# Mutations in an antibody Fv modelled against a TIGR01244 family phosphatase

Target, a TIGR01244 family phosphatase from Alphaproteobacteria: MNIRQISDAYSVSPQISVEDVAAIKAAGFKSVICNRPDNEDPGQPSAGEIKAAVEAAGLEFRWVPVISGQMTAQNVDDQAEALDALPGPVFAYCRSGTRCTNLYAAVQQSRG

Starting Fv: VH: QVQLQESGPGLVKPSETLSLTCTVSGFSLSLFILHWVRQAPGKGLEWLGVIFPGGSPYYNTPFTSRLTISVDTSKNQFSLKLSSVTAADTAVYYCARGFIPSPMHWGQGTLVTVSS VL: EIVLTQSPDFQSVTPKEKVTITCRASQSVSKYLHWYQQKPDQSPKLLIKHASESVSGIPSRFSGSGSGTDFTLTINSLEAEDAATYYCQQDFMLRWTFGQGTKLEIK

Predicted starting complex, target first:
């Protein structure tokens, strides 16, 4: 699991598995956001499978899917809402972590 | 306050590479999302691409083979390179702040003429 | 790609008249439609953001309306300095697009 910290409140990662959830909890994260649509790659765990594992571990979960290369203003608003509602620190993932990173930058710039 | 300033040579020969920089002051590059736009003489505005703070660029489709947008955080500069230029690439080139809610600030623009 | 189509392309207008410029998007852009004014040899200047929101320093004679696919910029009582080209722009998608422009001239 390759975690990259963006701020004290927000870290990103490539795609995770259900087995990674224990380590995410042990690292002190309180919430998980999935920024990846289902069915992007063969063998990709669904957001629903990850959600179930995250919630079973006592963490909160949100799904804010962003189509690669097609980020929208609605995606930014939805991510901002999720970040406001979720207990921190927040762990976000997509395929490589790039969409999660860019989405956070867009949220912060929209508020600045 | 955010300030954006484009710079580069005003004249580029056909088939060469057009290189521009955008210098940013009054803002941290770690959160700056920067767009490039151009306007050929007498024509409308054309979006070229955007770069996010992590260095991820996204290009307008016609330019994907010729355009490179990058950032140099040590110099507080963004760069645009357009290869294999022709007279059709003659334009005023702008850098502009932001993805959302809207660009609040455009640079003043720099004219690049492609001529032998 | 979201195509923005402005109407009219050109208009010759008498001072003090009301001017209306429309912008139609090929698909919904919600409120994420902005209007710019551009005078010769100048960079574009933001007039209206998010379809209808005012911008500091812009005269109150400029107003915008609409959402989704149909948007309007209105100049209530045109002044001579309003001779310029006007553009709509969407940033609903990461990939910006602009309308083709509407040139206003004074009679």
């Amino acid at each position: 699991m390759n975690i990259r910290q963006i701020s004290d409140a927000y870290s990103v990662s490539p795609q995770i598995s259900v087995e990674d959830v224990a380590a995410i909890k042990a690292a002190g994260f309180k919430s998980v956001i999935c920024n990846r649509p289902d069915n992007e790659d063969p063998g990709q765990p669904s957001a629903g499978e990850i959600k179930a594992a995250v919630e079973a571990a006592g963490l909160e979960f949100r799904w804010v899917p962003v189509i690669s290369g097609q980020m929208t203003a609605q995606n930014v608003d939805d991510q901002a809402e999720a970040l406001d509602a979720l207990p921190g620190p927040v762990f976000a993932y997509c395929r490589s972590g790039t969409r999660c990173t860019n989405l956070y930058a867009a949220v912060q710039q929209s508020r600045g | 306050q955010v300030q954006l300033q484009e710079s580069g040579p005003g004249l580029v020969k056909p088939s060469e590479t057009l290189s521009l920089t955008c210098t940013v002051s009054g803002f941290s590059l770690s959160l700056f999302i920067l767009h490039w736009v151009r306007q050929a003489p007498g024509k409308g505005l054309e979006w070229l691409g955007v770069i996010f703070p992590g260095g991820s660029p996204y290009y307008n489709t016609p330019f994907t083979s010729r355009l490179t947008i990058s950032v140099d955080t040590s110099k507080n500069q963004f760069s645009l390179k357009l290869s294999s230029v022709t007279a059709a690439d003659t334009a005023v080139y702008y850098c502009a702040r932001g993805f959302i809610p809207s660009p609040m600030h455009w640079g003043q623009g720099t004219l690049v003429t492609v001529s032998s | 790609e979201i195509v923005l189509t402005q109407s009219p392309d050109f208009q010759s207008v008498t001072p003090k008249e009301k001017v209306t410029i429309t912008c139609r998007a090929s698909q919904s852009v919600s409120k994420y439609l902005h209007w710019y004014q551009q005078k010769p040899d100048q960079s574009p200047k933001l007039l209206i953001k998010h379809a209808s929101e005012s911008v500091s320093g812009i005269p109150s004679r400029f107003s915008g309306s609409g959402s989704g696919t149909d948007f309007t910029l209105t100049i209530n009582s045109l002044e001579a300095e309003d001779a310029a080209t006007y553009y709509c722009q969407q940033d609903f998608m990461l990939r910006w697009t602009f309308g083709q422009g509407t040139k206003l001239e004074i009679k």

Heavy- and light-chain residues carry the prefixes H: and L:, and target residues have none. Numbering is sequential along each chain and follows no antibody scheme. All structures and binding effects were computed rather than measured, so experiments might disagree.

The site comprised a loop from Gly69 to Thr72, the helix that follows it (Ala73 to Asp77), and a second helical stretch from Thr98 to Ser110. In the starting model, CDR-L3 ran alongside the loop, with main-chain hydrogen bonds from L:Phe92 to Ala73 and from L:Leu94 to Met71. CDR-H3 met the nonpolar side chains of Met71, Ala73 and Val76, while CDR-H1 and CDR-H2 lay mainly against the second helix.

## H:Phe99 to Leu and L:Tyr32 to Gly

Mutating H:Phe99 to Leu together with L:Tyr32 to Gly made predicted binding much weaker. In the starting design, H:Phe99 of CDR-H3 rested against Met71 and Val76, and L:Tyr32 of CDR-L1 covered Ala73 and hydrogen-bonded to Asp77. Leucine offers less surface than phenylalanine, and glycine has no side chain to reach Asp77. The variant could not be placed reliably on the target, so its contacts were unknown, and neither mutation could be blamed alone. The starting design remained the parent.

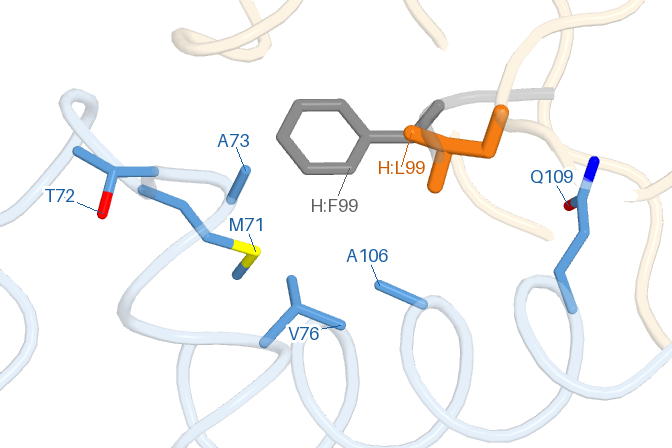
H:Phe99 to Leu near Met71, Val76 and Ala106, with the old side chain in gray, the new one in orange and target residues in blue. These views use one predicted model apiece and draw its polar contacts as dashes; a bond that most other predictions lack is treated as absent in the text.

## H:Ile100 to Gly

Changing H:Ile100 to Gly in CDR-H3 was predicted to improve binding. The isoleucine had lain against Ala73 and Val76, whereas glycine only grazed Ala73. Its neighbours gained contacts, however: H:Phe99 with Ala73 and Ala106, and H:Pro101 with Val76. Removing a branched side chain and freeing the backbone probably let the loop settle more closely onto this nonpolar patch. The variant became the parent.

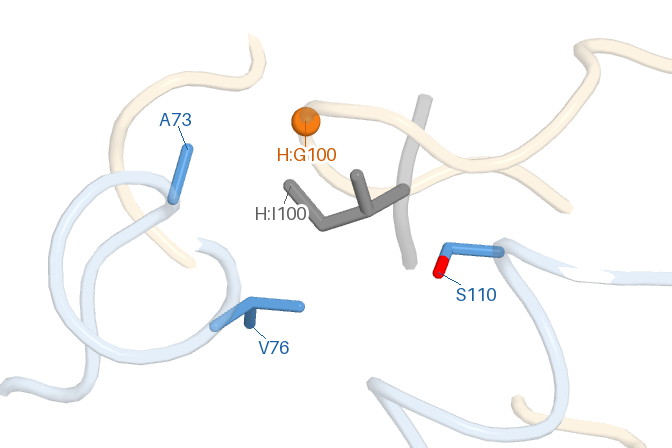
H:Ile100 to Gly, shown with Ala73, Val76 and Ser110.

## H:Leu31 to Asp and H:Phe99 to Trp

Predicted binding was weaker when H:Leu31 to Asp was combined with H:Phe99 to Trp. In CDR-H1, the aspartate kept the leucine's contact with Gln108. The tryptophan still met Met71, Thr72, Val76 and Ala106 but no longer Ala73. Elsewhere, H:Phe52 lost Met71 and L:Phe92 lost Gln74. The larger ring may have disturbed its neighbours, although this variant alone could not separate that from the added charge. Neither mutation was kept.

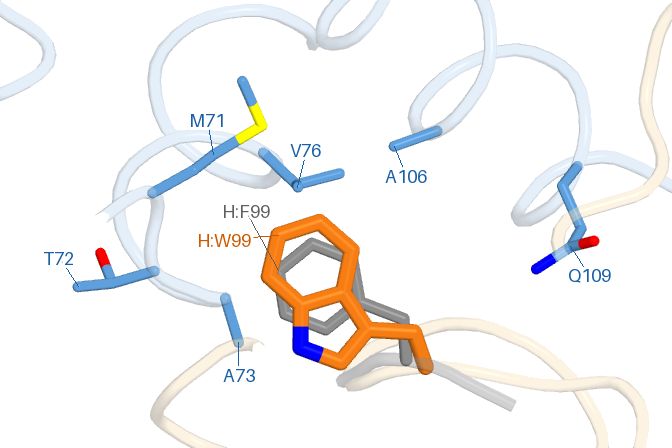
H:Phe99 to Trp in the double variant, with Met71, Thr72, Ala73, Val76, Ala106 and Gln109.

## H:Phe99 to Trp

On its own, H:Phe99 to Trp was predicted to impair binding severely. Tryptophan reached the same target residues as phenylalanine, L:Lys31 gained a salt bridge to Asp77, and L:Tyr32 made new contacts with Gln74 and Asp77. Yet H:Phe52 again lost Met71, and L:Phe92 again lost Gln74. These recurring losses suggested that the indole fitted only at the expense of the surrounding aromatic residues. The milder result of the double variant hinted that H:Asp31 had offset some of the cost, though its contacts did not show how. The parent was retained.

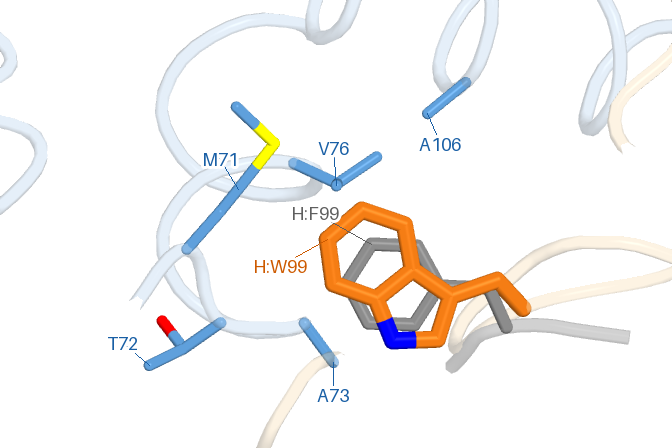
H:Phe99 to Trp as a single mutation, among Met71, Thr72, Ala73, Val76 and Ala106.

## H:Gly54 to Ser

The CDR-H2 mutation H:Gly54 to Ser gave stronger predicted binding. Glycine had made no persistent contact with the target, while serine formed a hydrogen bond to Asn102. An asparagine amide can both donate and accept hydrogen bonds, and a small hydroxyl side chain plausibly supplied a partner without crowding H:Phe52 nearby. H:Ser54 joined H:Gly100 in the parent.

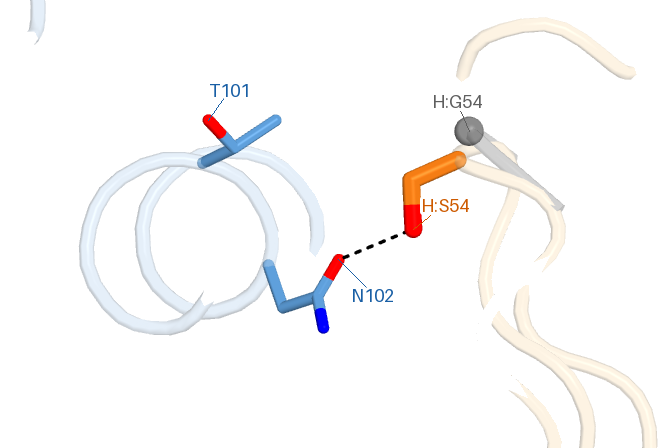
H:Gly54 to Ser beside Thr101 and Asn102.

## L:Phe92 to Ile

Mutation of L:Phe92 to Ile in CDR-L3 weakened predicted binding. The main-chain hydrogen bond with Ala73 survived, but the ring's contacts with Thr72 and Gln74 did not. Contacts also shifted around CDR-H1: H:Leu31 left Gln108 for Tyr104 and Ala105 and replaced H:Ile33 as a backbone partner of Gln109, while H:Phe27 lost Gly112. A shorter, β-branched side chain apparently could not span the start of the helix as a flat ring did. The mutation was dropped.

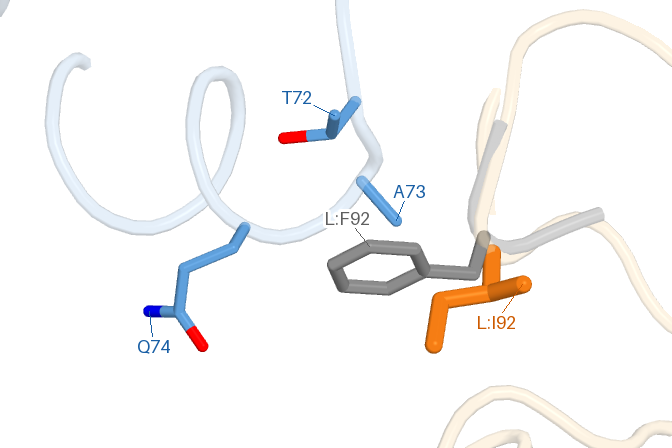
L:Phe92 to Ile, shown with Thr72, Ala73 and Gln74.

## L:Tyr32 to Met

Changing L:Tyr32 to Met was predicted to impair binding. Methionine preserved the nonpolar contact with Ala73 but lost the hydrogen bond to Asp77, and H:Pro101 parted from Val76. A tyrosine hydroxyl is a good donor to a carboxylate, and the lack of any such donor in the methionine side chain was a likely cause. The parent kept its tyrosine.

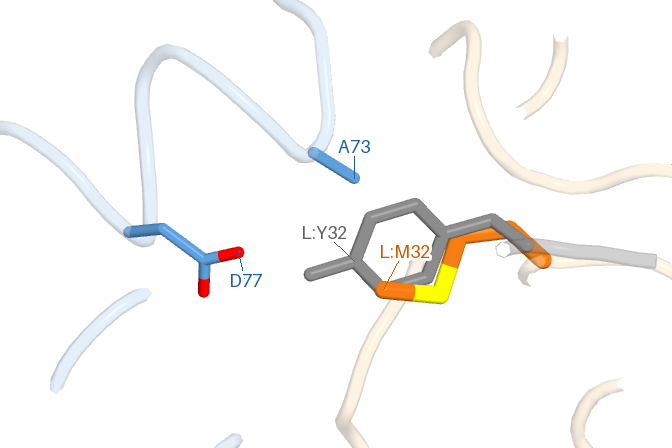
L:Tyr32 to Met next to Ala73 and Asp77.

## H:Phe99 to Val

With H:Phe99 mutated to Val, predicted binding was far weaker. Phenylalanine had bridged Met71, Thr72, Ala73, Val76 and Ala106, whereas valine made no lasting contact. H:Pro101 also lost Val76, H:Ser102 lost its hydrogen bond to Gln109, and H:Phe27 lost Gly112, although H:Ile33 gained Ala105. Valine seemed too short to reach the surface between the helices, just as tryptophan had seemed too bulky. The variant was discarded.

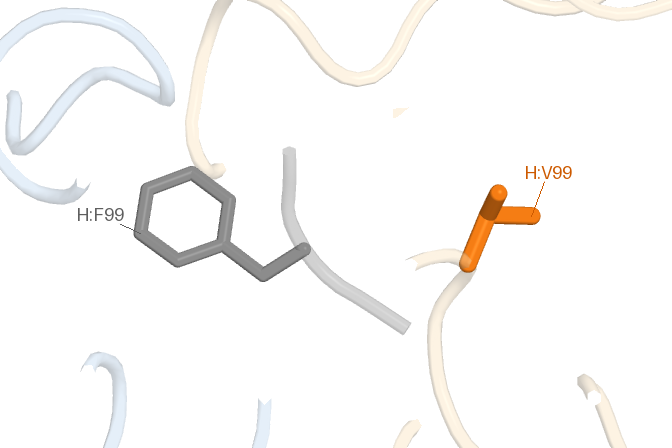
H:Phe99 to Val, with the parent superimposed on the variant's pose and no target residue near enough to draw.

## L:Asp91 to Asn and L:Phe92 to Tyr

Together, L:Asp91 to Asn and L:Phe92 to Tyr were predicted to improve binding. Residue L:91 only brushed Ala73 in either form. The tyrosine kept the contacts with Thr72 and Gln74 and the main-chain bond with Ala73, and now also lay against Ala73. H:Phe99 gave up that alanine, and H:Leu31 gained a backbone hydrogen bond to Gln109. The benefit could have come from the ring's broader contact, from removing a negative charge near a nonpolar patch, or from both. Neither mutation was tested alone, and both were carried forward.

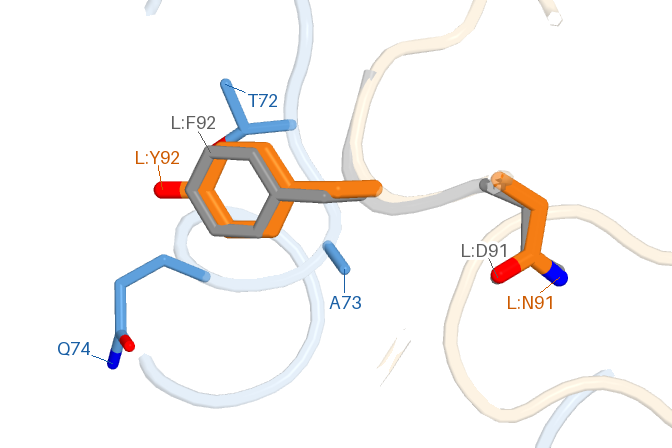
L:Asp91 to Asn and L:Phe92 to Tyr, with Thr72, Ala73 and Gln74.

## H:Pro103 to Ser

Weaker predicted binding followed the CDR-H3 mutation H:Pro103 to Ser. Proline had scarcely reached Gln109, while serine hydrogen-bonded to its backbone and contacted Gly112. H:Leu31 gained Tyr104 and Ala105, and H:Ile33 also gained Ala105. Against this, H:Ser56 lost a hydrogen bond to Asn102, H:Tyr58 lost Gly69, and H:Phe99 lost Thr72. Proline restricts the backbone, and its role in shaping the loop may have outweighed the new contacts. The parent was unchanged.

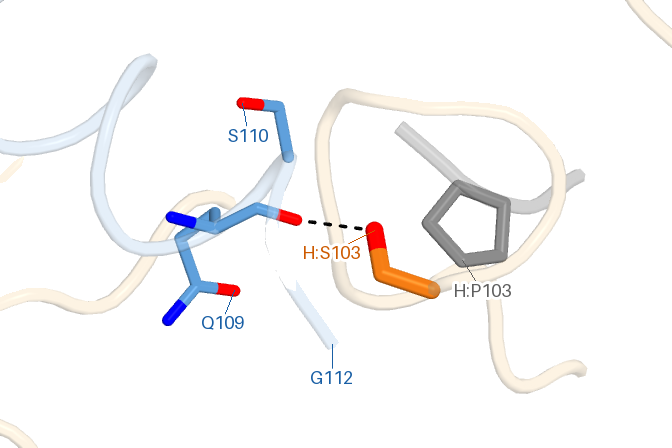
H:Pro103 to Ser near Gln109, Ser110 and Gly112.

## H:Gly100 to Ala

Mutating H:Gly100 to Ala was predicted to impair binding greatly. Alanine made glancing contact with Val76 as well as Ala73, but the hydrogen bonds from the H:Leu31 backbone to Gln109 and from H:Ser56 to Asn102 disappeared. The local contacts did not explain so large an effect. Because glycine outperformed both alanine and isoleucine, albeit in different backgrounds, the loop may have needed a conformation or close approach that side chains hinder. Glycine was retained.

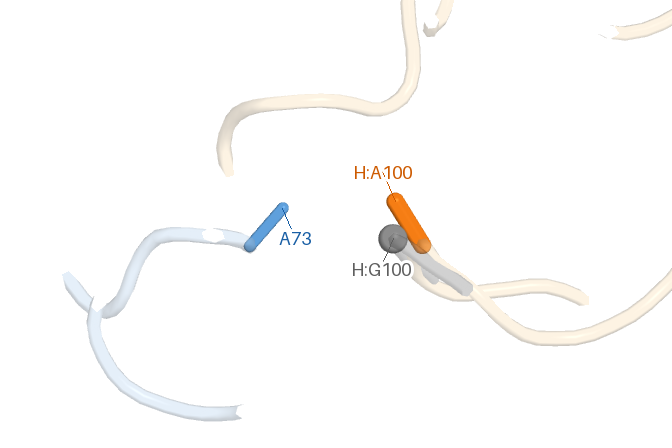
H:Gly100 to Ala beside Ala73.

## H:Leu29 to Val

Predicted binding became weaker on changing H:Leu29 to Val in CDR-H1. Neither residue consistently touched the target, yet the H:Leu31 backbone bond to Gln109 and the H:Ser56 bond to Asn102 were lost. The effect was presumably indirect, since a hydrophobic residue here often anchors the loop to the domain core, and valine would fill that space less completely. The mutation was not adopted.

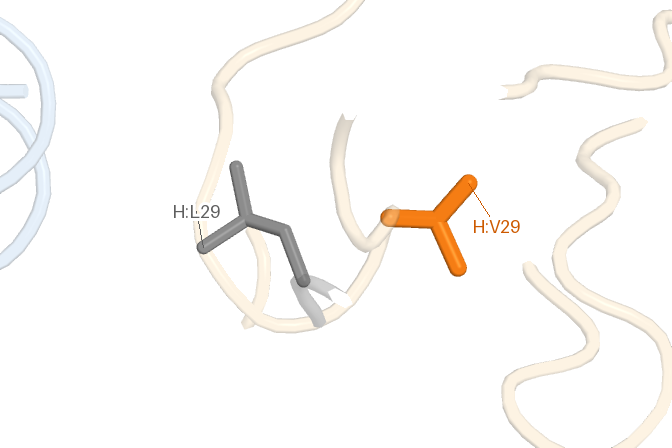
H:Leu29 to Val, with the parent overlaid on the variant's pose and no target residue within drawing range.

## H:Phe99 to Trp in the updated parent

H:Phe99 to Trp, now alongside H:Ser54, L:Asn91 and L:Tyr92, gave weaker predicted binding. The indole kept Met71, Val76 and Ala106 and exchanged Thr72 for Ala73. L:Tyr92 in turn lost its nonpolar contact with Ala73, and H:Ser56 lost its bond to Asn102, while H:Ile33 gained Ala105. The penalty was smaller than for the earlier single mutation, but tryptophan again appeared to compete with a neighbouring ring. Phenylalanine stayed.

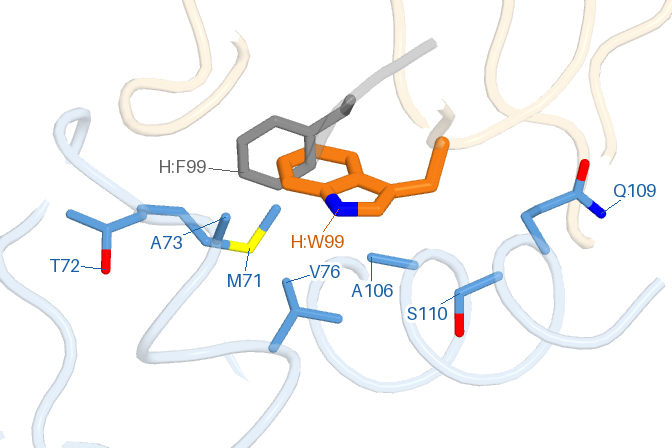
H:Phe99 to Trp in the updated parent, with target residues including Met71, Thr72, Ala73, Val76 and Ala106.

## L:Tyr92 to Gly

Truncating L:Tyr92 to Gly made predicted binding much weaker. Glycine maintained the main-chain hydrogen bond with Ala73 but lost the ring's contacts with Thr72, Ala73 and Gln74. Taken with the isoleucine variant, this suggested that backbone pairing was insufficient without an aromatic side chain over the start of the helix. Added loop flexibility may also have contributed. The tyrosine was kept.

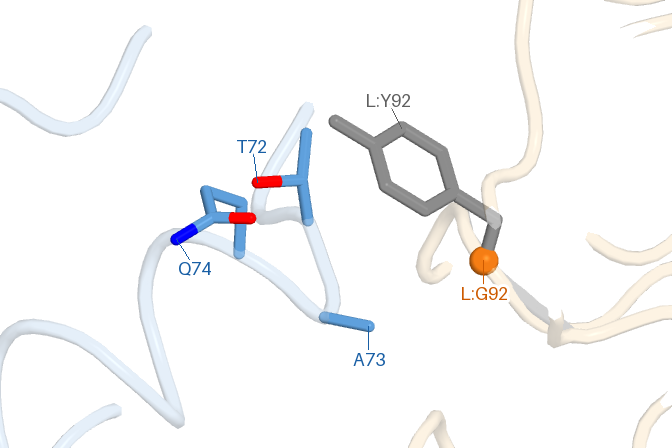
L:Tyr92 to Gly, shown with Thr72, Ala73 and Gln74.

## L:Met93 to Ile

The CDR-L3 mutation L:Met93 to Ile left predicted binding essentially unchanged. Methionine had rested on Gln70 and Thr72, whereas isoleucine only skimmed Met71 and Thr72, and the main-chain bond between L:Leu94 and Met71 was lost. The contacts did not reveal why these losses were tolerated. The variant did not replace the parent.

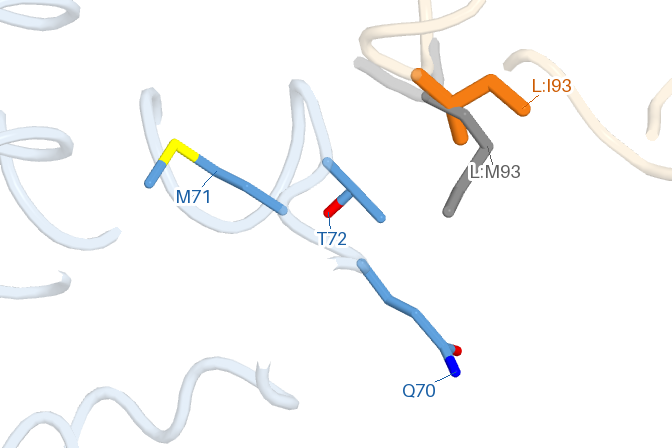
L:Met93 to Ile alongside Gln70, Met71 and Thr72.

## The final design and the preferences of the site

The best design combined H:Gly54 to Ser, H:Ile100 to Gly, L:Asp91 to Asn and L:Phe92 to Tyr. Its predicted binding was much stronger than that of the starting Fv, and its interface was modelled with confidence.

Final Fv: VH: QVQLQESGPGLVKPSETLSLTCTVSGFSLSLFILHWVRQAPGKGLEWLGVIFPSGSPYYNTPFTSRLTISVDTSKNQFSLKLSSVTAADTAVYYCARGFGPSPMHWGQGTLVTVSS VL: EIVLTQSPDFQSVTPKEKVTITCRASQSVSKYLHWYQQKPDQSPKLLIKHASESVSGIPSRFSGSGSGTDFTLTINSLEAEDAATYYCQQNYMLRWTFGQGTKLEIK

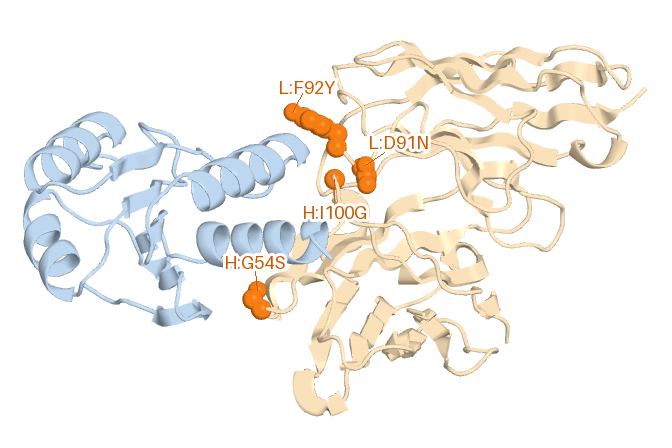
The final complex, with the target in pale blue, the Fv in pale orange and side chains that differ from the start as orange spheres.

The predictions favored an interface built on closely fitted aromatic residues. H:99 called for phenylalanine against Met71, Thr72, Val76 and Ala106. L:92 called for a ring across Thr72 to Gln74, with the best result from tyrosine paired with L:Asn91. At L:32, tyrosine both covered Ala73 and bonded to Asp77. Around this core, the models preferred a small hydroxyl at H:54 for Asn102, along with residues that probably shaped the loops: glycine at H:100, proline at H:103 and leucine at H:29. L:93 accepted either methionine or isoleucine.

The predictions disfavored enlarging or shrinking H:Phe99, placing a side chain at H:100, and replacing the rings at L:32 or L:92 with nonaromatic residues. New contacts alone were a poor guide, because several variants gained them while losing established ones and were predicted to bind more weakly.